The target was a lipoyl-binding domain-containing protein from Bacillaceae.

Target sequence: MTALVENSASPCYAISTKIQKVTSPYYGIVEKILVESTSHIYEWEPLFLIKTLTGEYKTVAVAVSGYITSLEVKQGDLVHFNTPLALLQDDLLVTGSD

Starting minibinder sequence: SGSEEENEAKLTSIMAEVFKLVEEFKATDDEGEKEEIRAELKVLLNQAKAVVKNMSDPVKDGFKEVVAKIGEITGMEEELADVLADS

In silico complex, binder last:
């Protein structure tokens, strides 16, 4: 029963599972924010550009499409592994966005 | 394998602890704890600077940007100016 927390109607919060956090997989500084709060995004669309501790420029993208509901960082902000960058409402649970 | 990979690993290890302390700094309201964290940050950032001196210019530039931002967050802009300086 690995889903023991789920059997208590936790999935009745299916609306809350529509909100995903976009987090940084890198340590560094937000070099550029490529989307606005309320932007629709596509799968693997670049969302953030991070200048890492090693001086490399890395993009952050996600495998789902949806709407940015909140931006959690600003250009120039310090980020580390798992720093929240944005909140996203996933299109897959809303079906078609129509 | 080599000293470059060792430097990158060491810098990453030090900076992971630095970032953890910055998060603790932001989470606490206790001025005594904040002051202890500032002292620890200064020690760790000087250790990181020593590693960064042996690394490439892009790494040095990235390190300076991170240190400046940490100074802004923690109110250590003057204290960390020495870390940013080449002297």
């Amino acid at each position: 029963m690995t889903a023991l927390v789920e059997n208590s109607a936790s999935p009745c919060y299916a609306i809350s599972t529509k909100i995903q956090k976009v987090t940084s997989p890198y340590y560094g500084i937000v070099e550029k924010i490529l989307v606005e709060s309320t932007s629709h995004i596509y799968e693997w669309e670049p969302l953030f550009l991070i200048k890492t501790l090693t001086g490399e420029y890395k993009t952050v993208a996600v495998a789902v499409s949806g709407y940015i509901t909140s931006l959690e960082v600003k250009q120039g902000d310090l980020v580390h592994f798992n720093t929240p960058l944005a909140l996203l409402q996933d299109d897959l649970l809303v079906t078609g966005s129509d | 394998s080599g000293s470059e990979e060792e430097n990158e690993a060491k810098l990453t290890s030090i900076m992971a602890e630095v970032f953890k302390l910055v998060e603790e700094f932001k989470a606490t309201d206790d001025e005594g704890e904040k002051e202890e964290i500032r002292a620890e940050l200064k020690v760790l950032l000087n250790q990181a600077k020593a590693v960064v001196k042996n690394m490439s210019d892009p790494v040095k530039d990235g390190f300076k940007e991170v240190v400046a931002k940490i100074g802004e967050i923690t109110g250590m802009e003057e204290e960390l100016a020495d870390v940013l300086a080449d002297s």

All structures and binding outcomes described here were predicted by computation, and none was measured.

The first step made the binder substitution Glu23Tyr in helix 1, where the glutamate had hydrogen-bonded to the target's His80 and rested against it. Glu23Tyr was flagged for a predicted affinity loss, and the starting design remained the current lead. The variant had no reliable pose; the bulky ring may have fitted poorly beside the histidine.

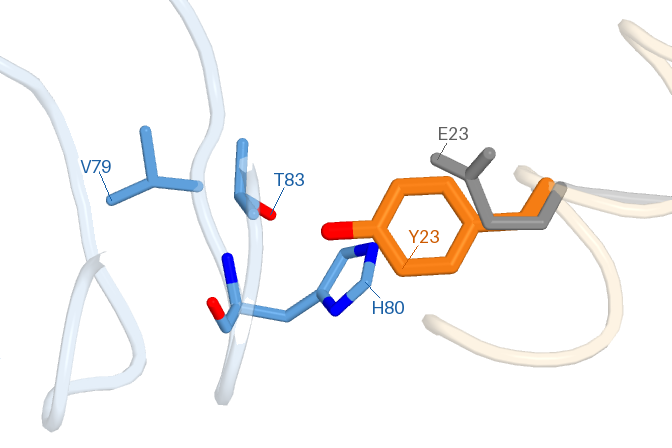
Glu23Tyr laid onto the earlier pose, with the old side chain in gray, the new one in orange and target Val79, His80 and Thr83 in blue. Here and below, any dashes link polar atoms that lie close in one sampled model; the text counts only contacts that most of the models share.

The second step paired Thr12Leu in helix 1 with Val59Thr in helix 3. Thr12 had no lasting target contact, while Val59 lay against target Thr54. With both introduced, predicted affinity rose, and the variant became the current lead. Leu12 reached target Tyr27, and Thr59 kept the packing while adding a hydrogen bond to the Thr54 backbone. Leucine suits an aromatic neighbor and threonine offers a hydroxyl at about the size of valine, so either could have helped.

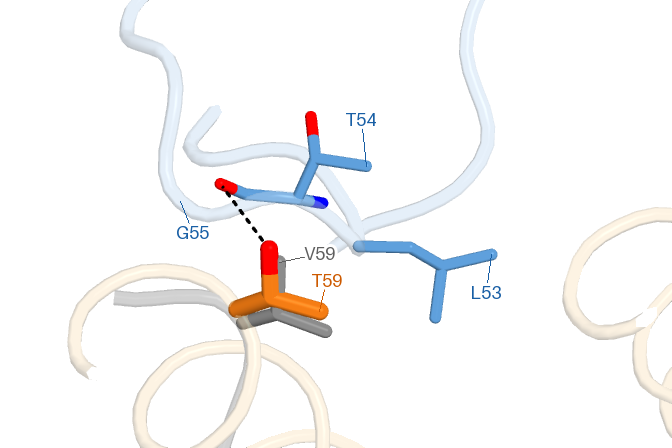
Val59Thr beside target Leu53, Thr54 and Gly55.

Thr59Asp and Lys69Pro followed in helix 3. Thr59 had held target Thr54, and Lys69 had touched target Ile29 and Leu78 while forming a salt bridge with Asp77. Modelled binding showed a large loss relative to the current lead, with no dependable pose. Proline removed the positive charge and probably distorted the helix, while aspartate could not donate a hydrogen bond as threonine can.

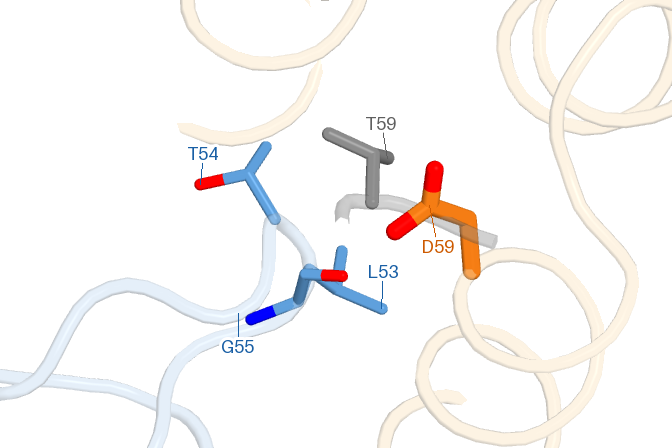
Thr59Asp beside target Leu53, Thr54 and Gly55.

Leu12Phe and Phe19Tyr enlarged two helix 1 residues. Both had contacted target Tyr27, and Phe19 had also met Leu78, Val79 and His80. The pair was flagged for a large predicted affinity loss and could not be placed with confidence. Crowding near Tyr27 or the cost of burying a hydroxyl might have been responsible.

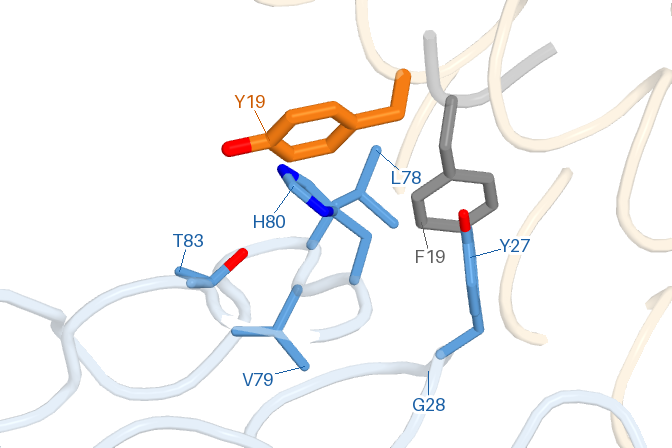
Phe19Tyr among target Tyr27, Leu78, Val79 and His80.

Met15Tyr replaced a helix 1 methionine that leaned on target Leu53. With tyrosine introduced, computed affinity fell sharply. No trustworthy pose emerged, but a rigid ring plausibly could not fit where the flexible methionine had.

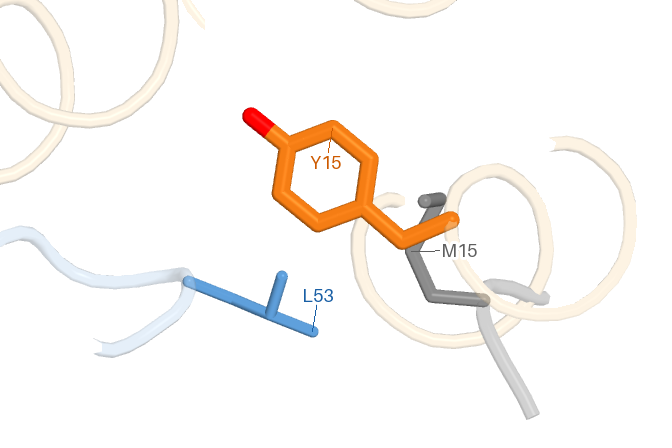
Met15Tyr next to target Leu53.

The next step combined Thr59Ile and Lys69Gly, at the residues that hydrogen-bonded to target Thr54 and paired with target Asp77. Predicted binding came out far below that of the current lead, and the pose was uncertain. Neither new side chain could make those polar interactions, and glycine may also have loosened helix 3.

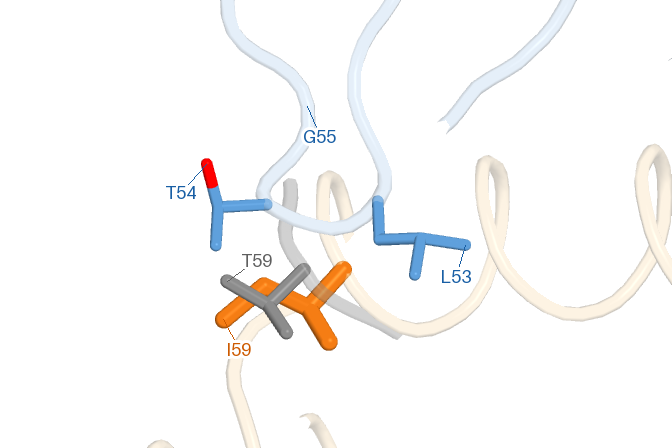
Thr59Ile beside target Leu53, Thr54 and Gly55.

Glu23Gln and Glu65Leu neutralized two binder charges. Glu23 had hydrogen-bonded to target His80, while Glu65 in helix 3 had formed a salt bridge with target Lys51, close to the like charge of target Glu31. The flag was for a predicted affinity loss. Gln23 preserved its contacts, but Leu65 only grazed target Ile29 and Lys51, and binder Ala16 left target Tyr27. Giving up the salt bridge for so little packing was a possible cause.

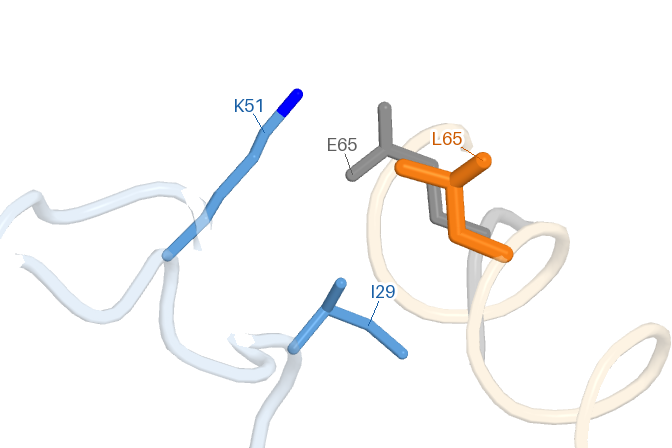
Glu65Leu near target Ile29 and Lys51.

Gly62Ala added a methyl group in helix 3, where the glycine had only brushed target Thr52 and Leu53. With alanine in place, predicted affinity rose, and this variant became the current lead. Ala62 made light contact with the target from Thr52 to Gly55. Elsewhere, binder Glu23 lost its hydrogen bond to target His80, and binder Val66 and Lys69 parted from target Leu53 and Ile29, respectively. The contacts did not explain the gain; alanine may have steadied the helix.

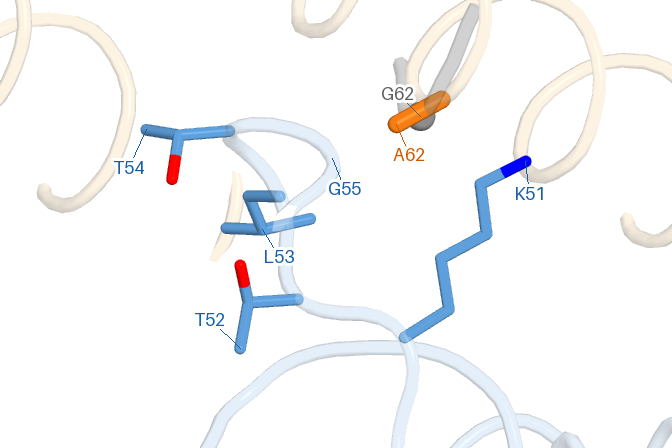
Gly62Ala facing the target stretch from Lys51 to Gly55.

Leu11Glu in helix 1 came with Val66Pro in helix 3. Leu11 had skimmed target Leu53, and Val66 had sat against target Ile29 and Leu78. Modelled binding was much weaker than for the current lead, with no reliable placement. A mid-helix proline probably disturbed the hydrophobic contact, and a charge near Leu53 may have added to the cost.

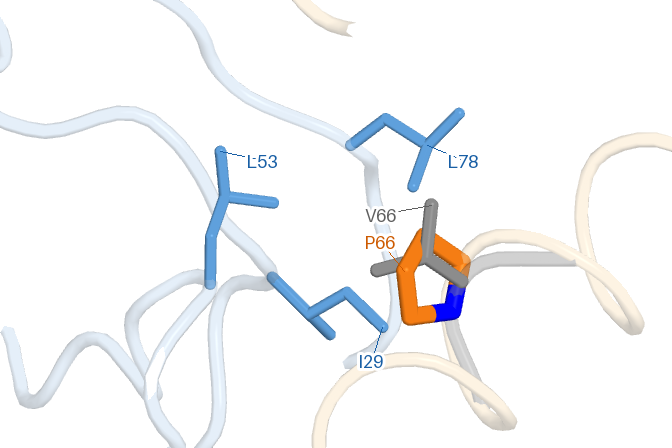
Val66Pro laid onto the earlier pose, with target Ile29, Leu53 and Leu78.

Pro58Glu and Glu79Asp were tried together. Binder Pro58 in helix 3 had lightly touched target Thr54 and Gly55, and binder Glu79 in helix 4 had no persistent target contact. The pair was flagged as making about no difference to predicted affinity and was not kept. The new residues repeated those contact patterns, suggesting that little depended on either change.

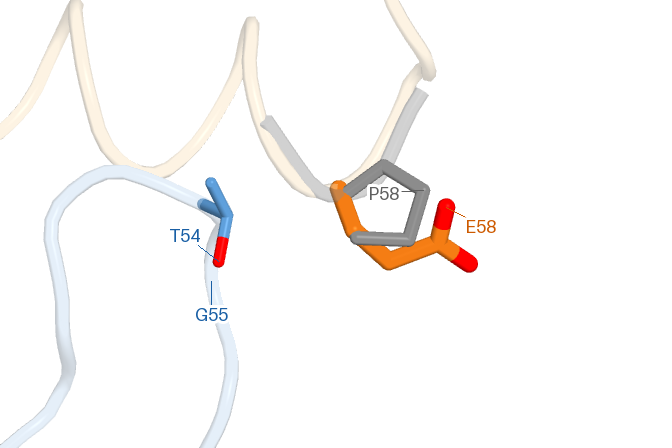
Pro58Glu near target Thr54 and Gly55.

Leu11Trp and Glu65Gln came next. Leu11 had scarcely reached target Leu53, while Glu65 had touched target Ile29 and paired with Lys51. With the two introduced, computed affinity rose, and both were carried into the current lead. Trp11 hydrogen-bonded to the Leu53 backbone, Gln65 stayed on Ile29 without the salt bridge, and binder Leu12 shifted from target Tyr27 to Leu53. The gain could have come from the indole's hydrogen bond, from removing a negative charge near target Glu31, or from both.

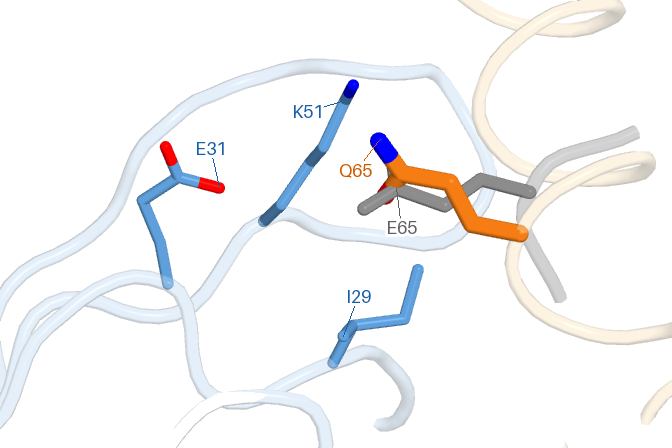
Glu65Gln with target Ile29, Glu31 and Lys51.

Glu8Ser and Phe19Lys both altered helix 1. Glu8 had rested on target Thr54, and Phe19 had nestled among target Tyr27, Leu53, Leu78 and Val79. The predicted result was a large loss of binding against the current lead, and no pose was dependable. Placing a charge in that largely nonpolar patch was the likelier problem, though the shorter serine could have contributed.

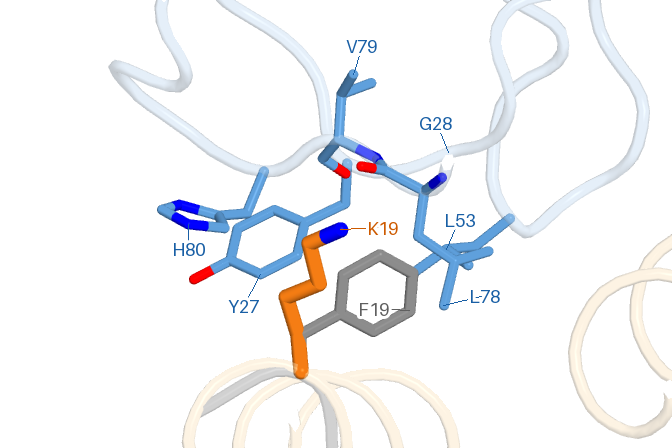
Phe19Lys laid onto the earlier pose, among target Tyr27, Leu53, Leu78 and Val79.

Phe19Ile changed the ring in that same patch, alongside Asp61Glu at a helix 3 residue that had formed a salt bridge with target Lys51. This pair was flagged for a large predicted affinity loss. Ile19 touched target Tyr27, Leu53, Leu78 and His80 but not Val79. Glu61 hardly met Lys51, which gained a hydrogen bond from binder Gln65. Both the missing ring and the broken salt bridge may have mattered.

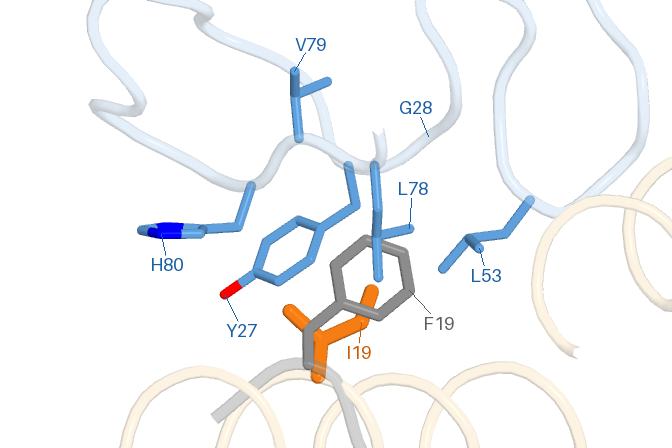
Phe19Ile among target Tyr27, Leu53, Leu78, Val79 and His80.

Phe19Trp was combined with Pro58Ala. Phe19 had filled the patch around target Tyr27 and Leu78, and Pro58 had lain against target Gly55. With these substitutions, modelled affinity fell steeply. Ala58 kept its contact, and Trp19 added target Gly28, His80 and a hydrogen bond to the Val79 backbone. However, binder Glu8, Ala16 and Ala62 lost their packing on the target, so the larger ring may have wedged the surfaces apart.

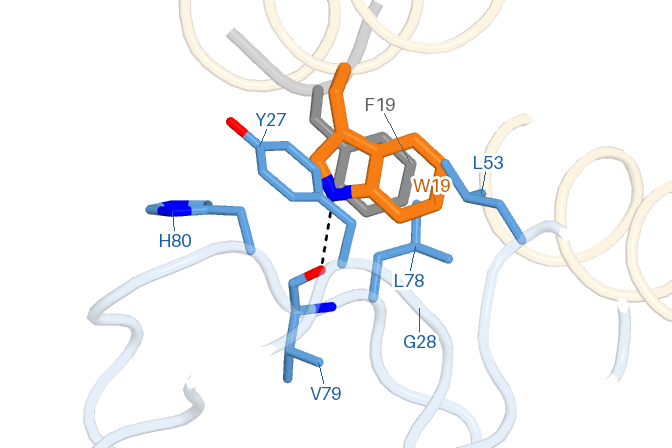
Phe19Trp among target Tyr27, Gly28, Leu53, Leu78, Val79 and His80.

Phe19Ile was then made alone, replacing the ring that met target Tyr27, Leu53, Leu78 and Val79. Predicted binding showed a loss relative to the current lead. Ile19 touched only target Leu53 and His80, suggesting that a smaller, branched side chain could not span the patch. The loss was milder than with Asp61Glu included, which implied that lengthening the aspartate had carried its own cost.

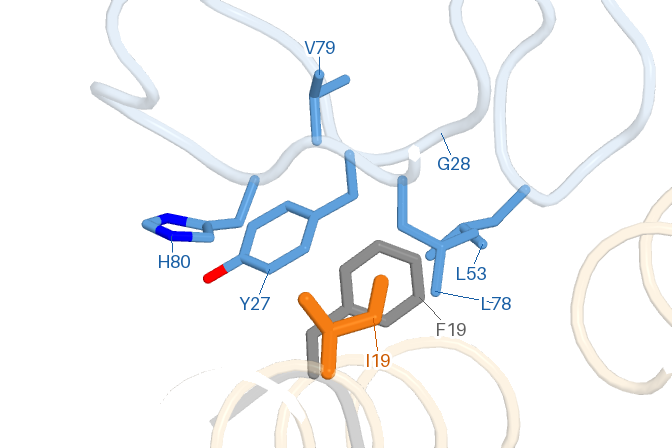
Phe19Ile with target Tyr27, Leu53, Leu78, Val79 and His80.

Ala62Leu and Lys69Tyr added bulk to helix 3. Ala62 had contacted target Leu53, and Lys69 had lain along target Gly76 and Leu78 while pairing with Asp77. The variant was flagged for a large predicted drop in affinity. Leu62 reached target Ile29, Lys51 and Leu53, but Tyr69 retained only Leu78, and binder Thr59 lost its packing on target Thr54. The missing salt bridge and crowding at position 62 were both plausible causes.

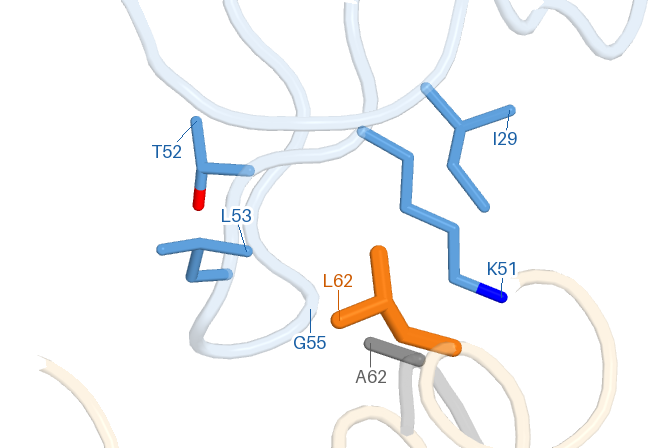
Ala62Leu facing target Ile29, Lys51 and Leu53.

Ala16Met and Phe19Ser changed two helix 1 residues that shared target Tyr27, with Phe19 also covering Leu53, Leu78 and Val79. With both introduced, predicted affinity fell far below that of the current lead. Met16 touched target Tyr27 and Phe81, while Ser19 kept only Tyr27, through packing and a backbone hydrogen bond. New hydrogen bonds from binder Glu23 and Gln65 to target His80 and Lys51 apparently could not make up for the vacated hydrophobic patch.

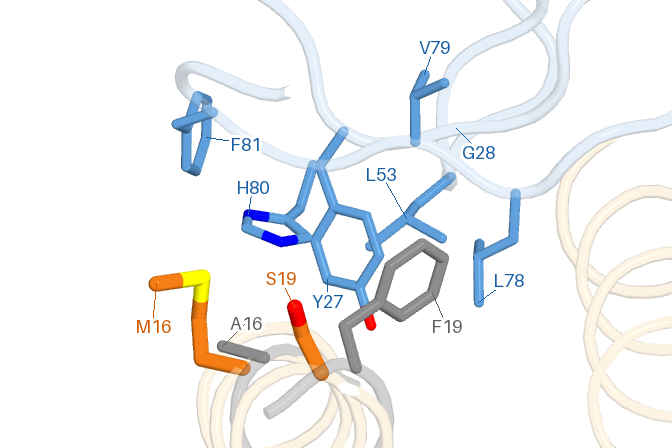
Phe19Ser and Ala16Met with target Tyr27, Leu53, Leu78, Val79 and Phe81.

The best design overall carried Leu11Trp, Thr12Leu, Val59Thr, Gly62Ala and Glu65Gln, and its predicted binding was far better than that of the start.

Final sequence: SGSEEENEAKWLSIMAEVFKLVEEFKATDDEGEKEEIRAELKVLLNQAKAVVKNMSDPTKDAFKQVVAKIGEITGMEEELADVLADS

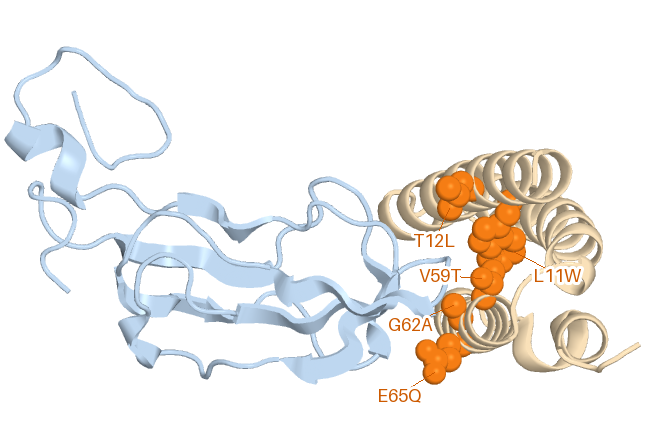
The final complex, with the target in pale blue, the binder in pale orange and the side chains that differ from the start as orange spheres.

The predictions favored a binder that covered target Tyr27, Ile29, Leu53 and Leu78 with closely sized nonpolar side chains: Leu12, Met15, Ala16 and Phe19 from helix 1, and Ala62 and Val66 from helix 3. Every variant that replaced Phe19 ranked lower, and Gly62Ala was the only gain traced to a single substitution. Around this center, the favored binder had Trp11 and Thr59 hydrogen-bonding to the target backbone at Leu53 and Thr54, Asp61 and Lys69 pairing with target Lys51 and Asp77, and a neutral Gln65 on target Ile29, although those positions were only tested in combinations. The predictions disfavored tyrosine at binder positions 15 and 23, along with variants that put proline at 66 or 69, enlarged Ala62 or gave up Lys69. Extra contacts at one position were no sign of improvement when packing was lost elsewhere.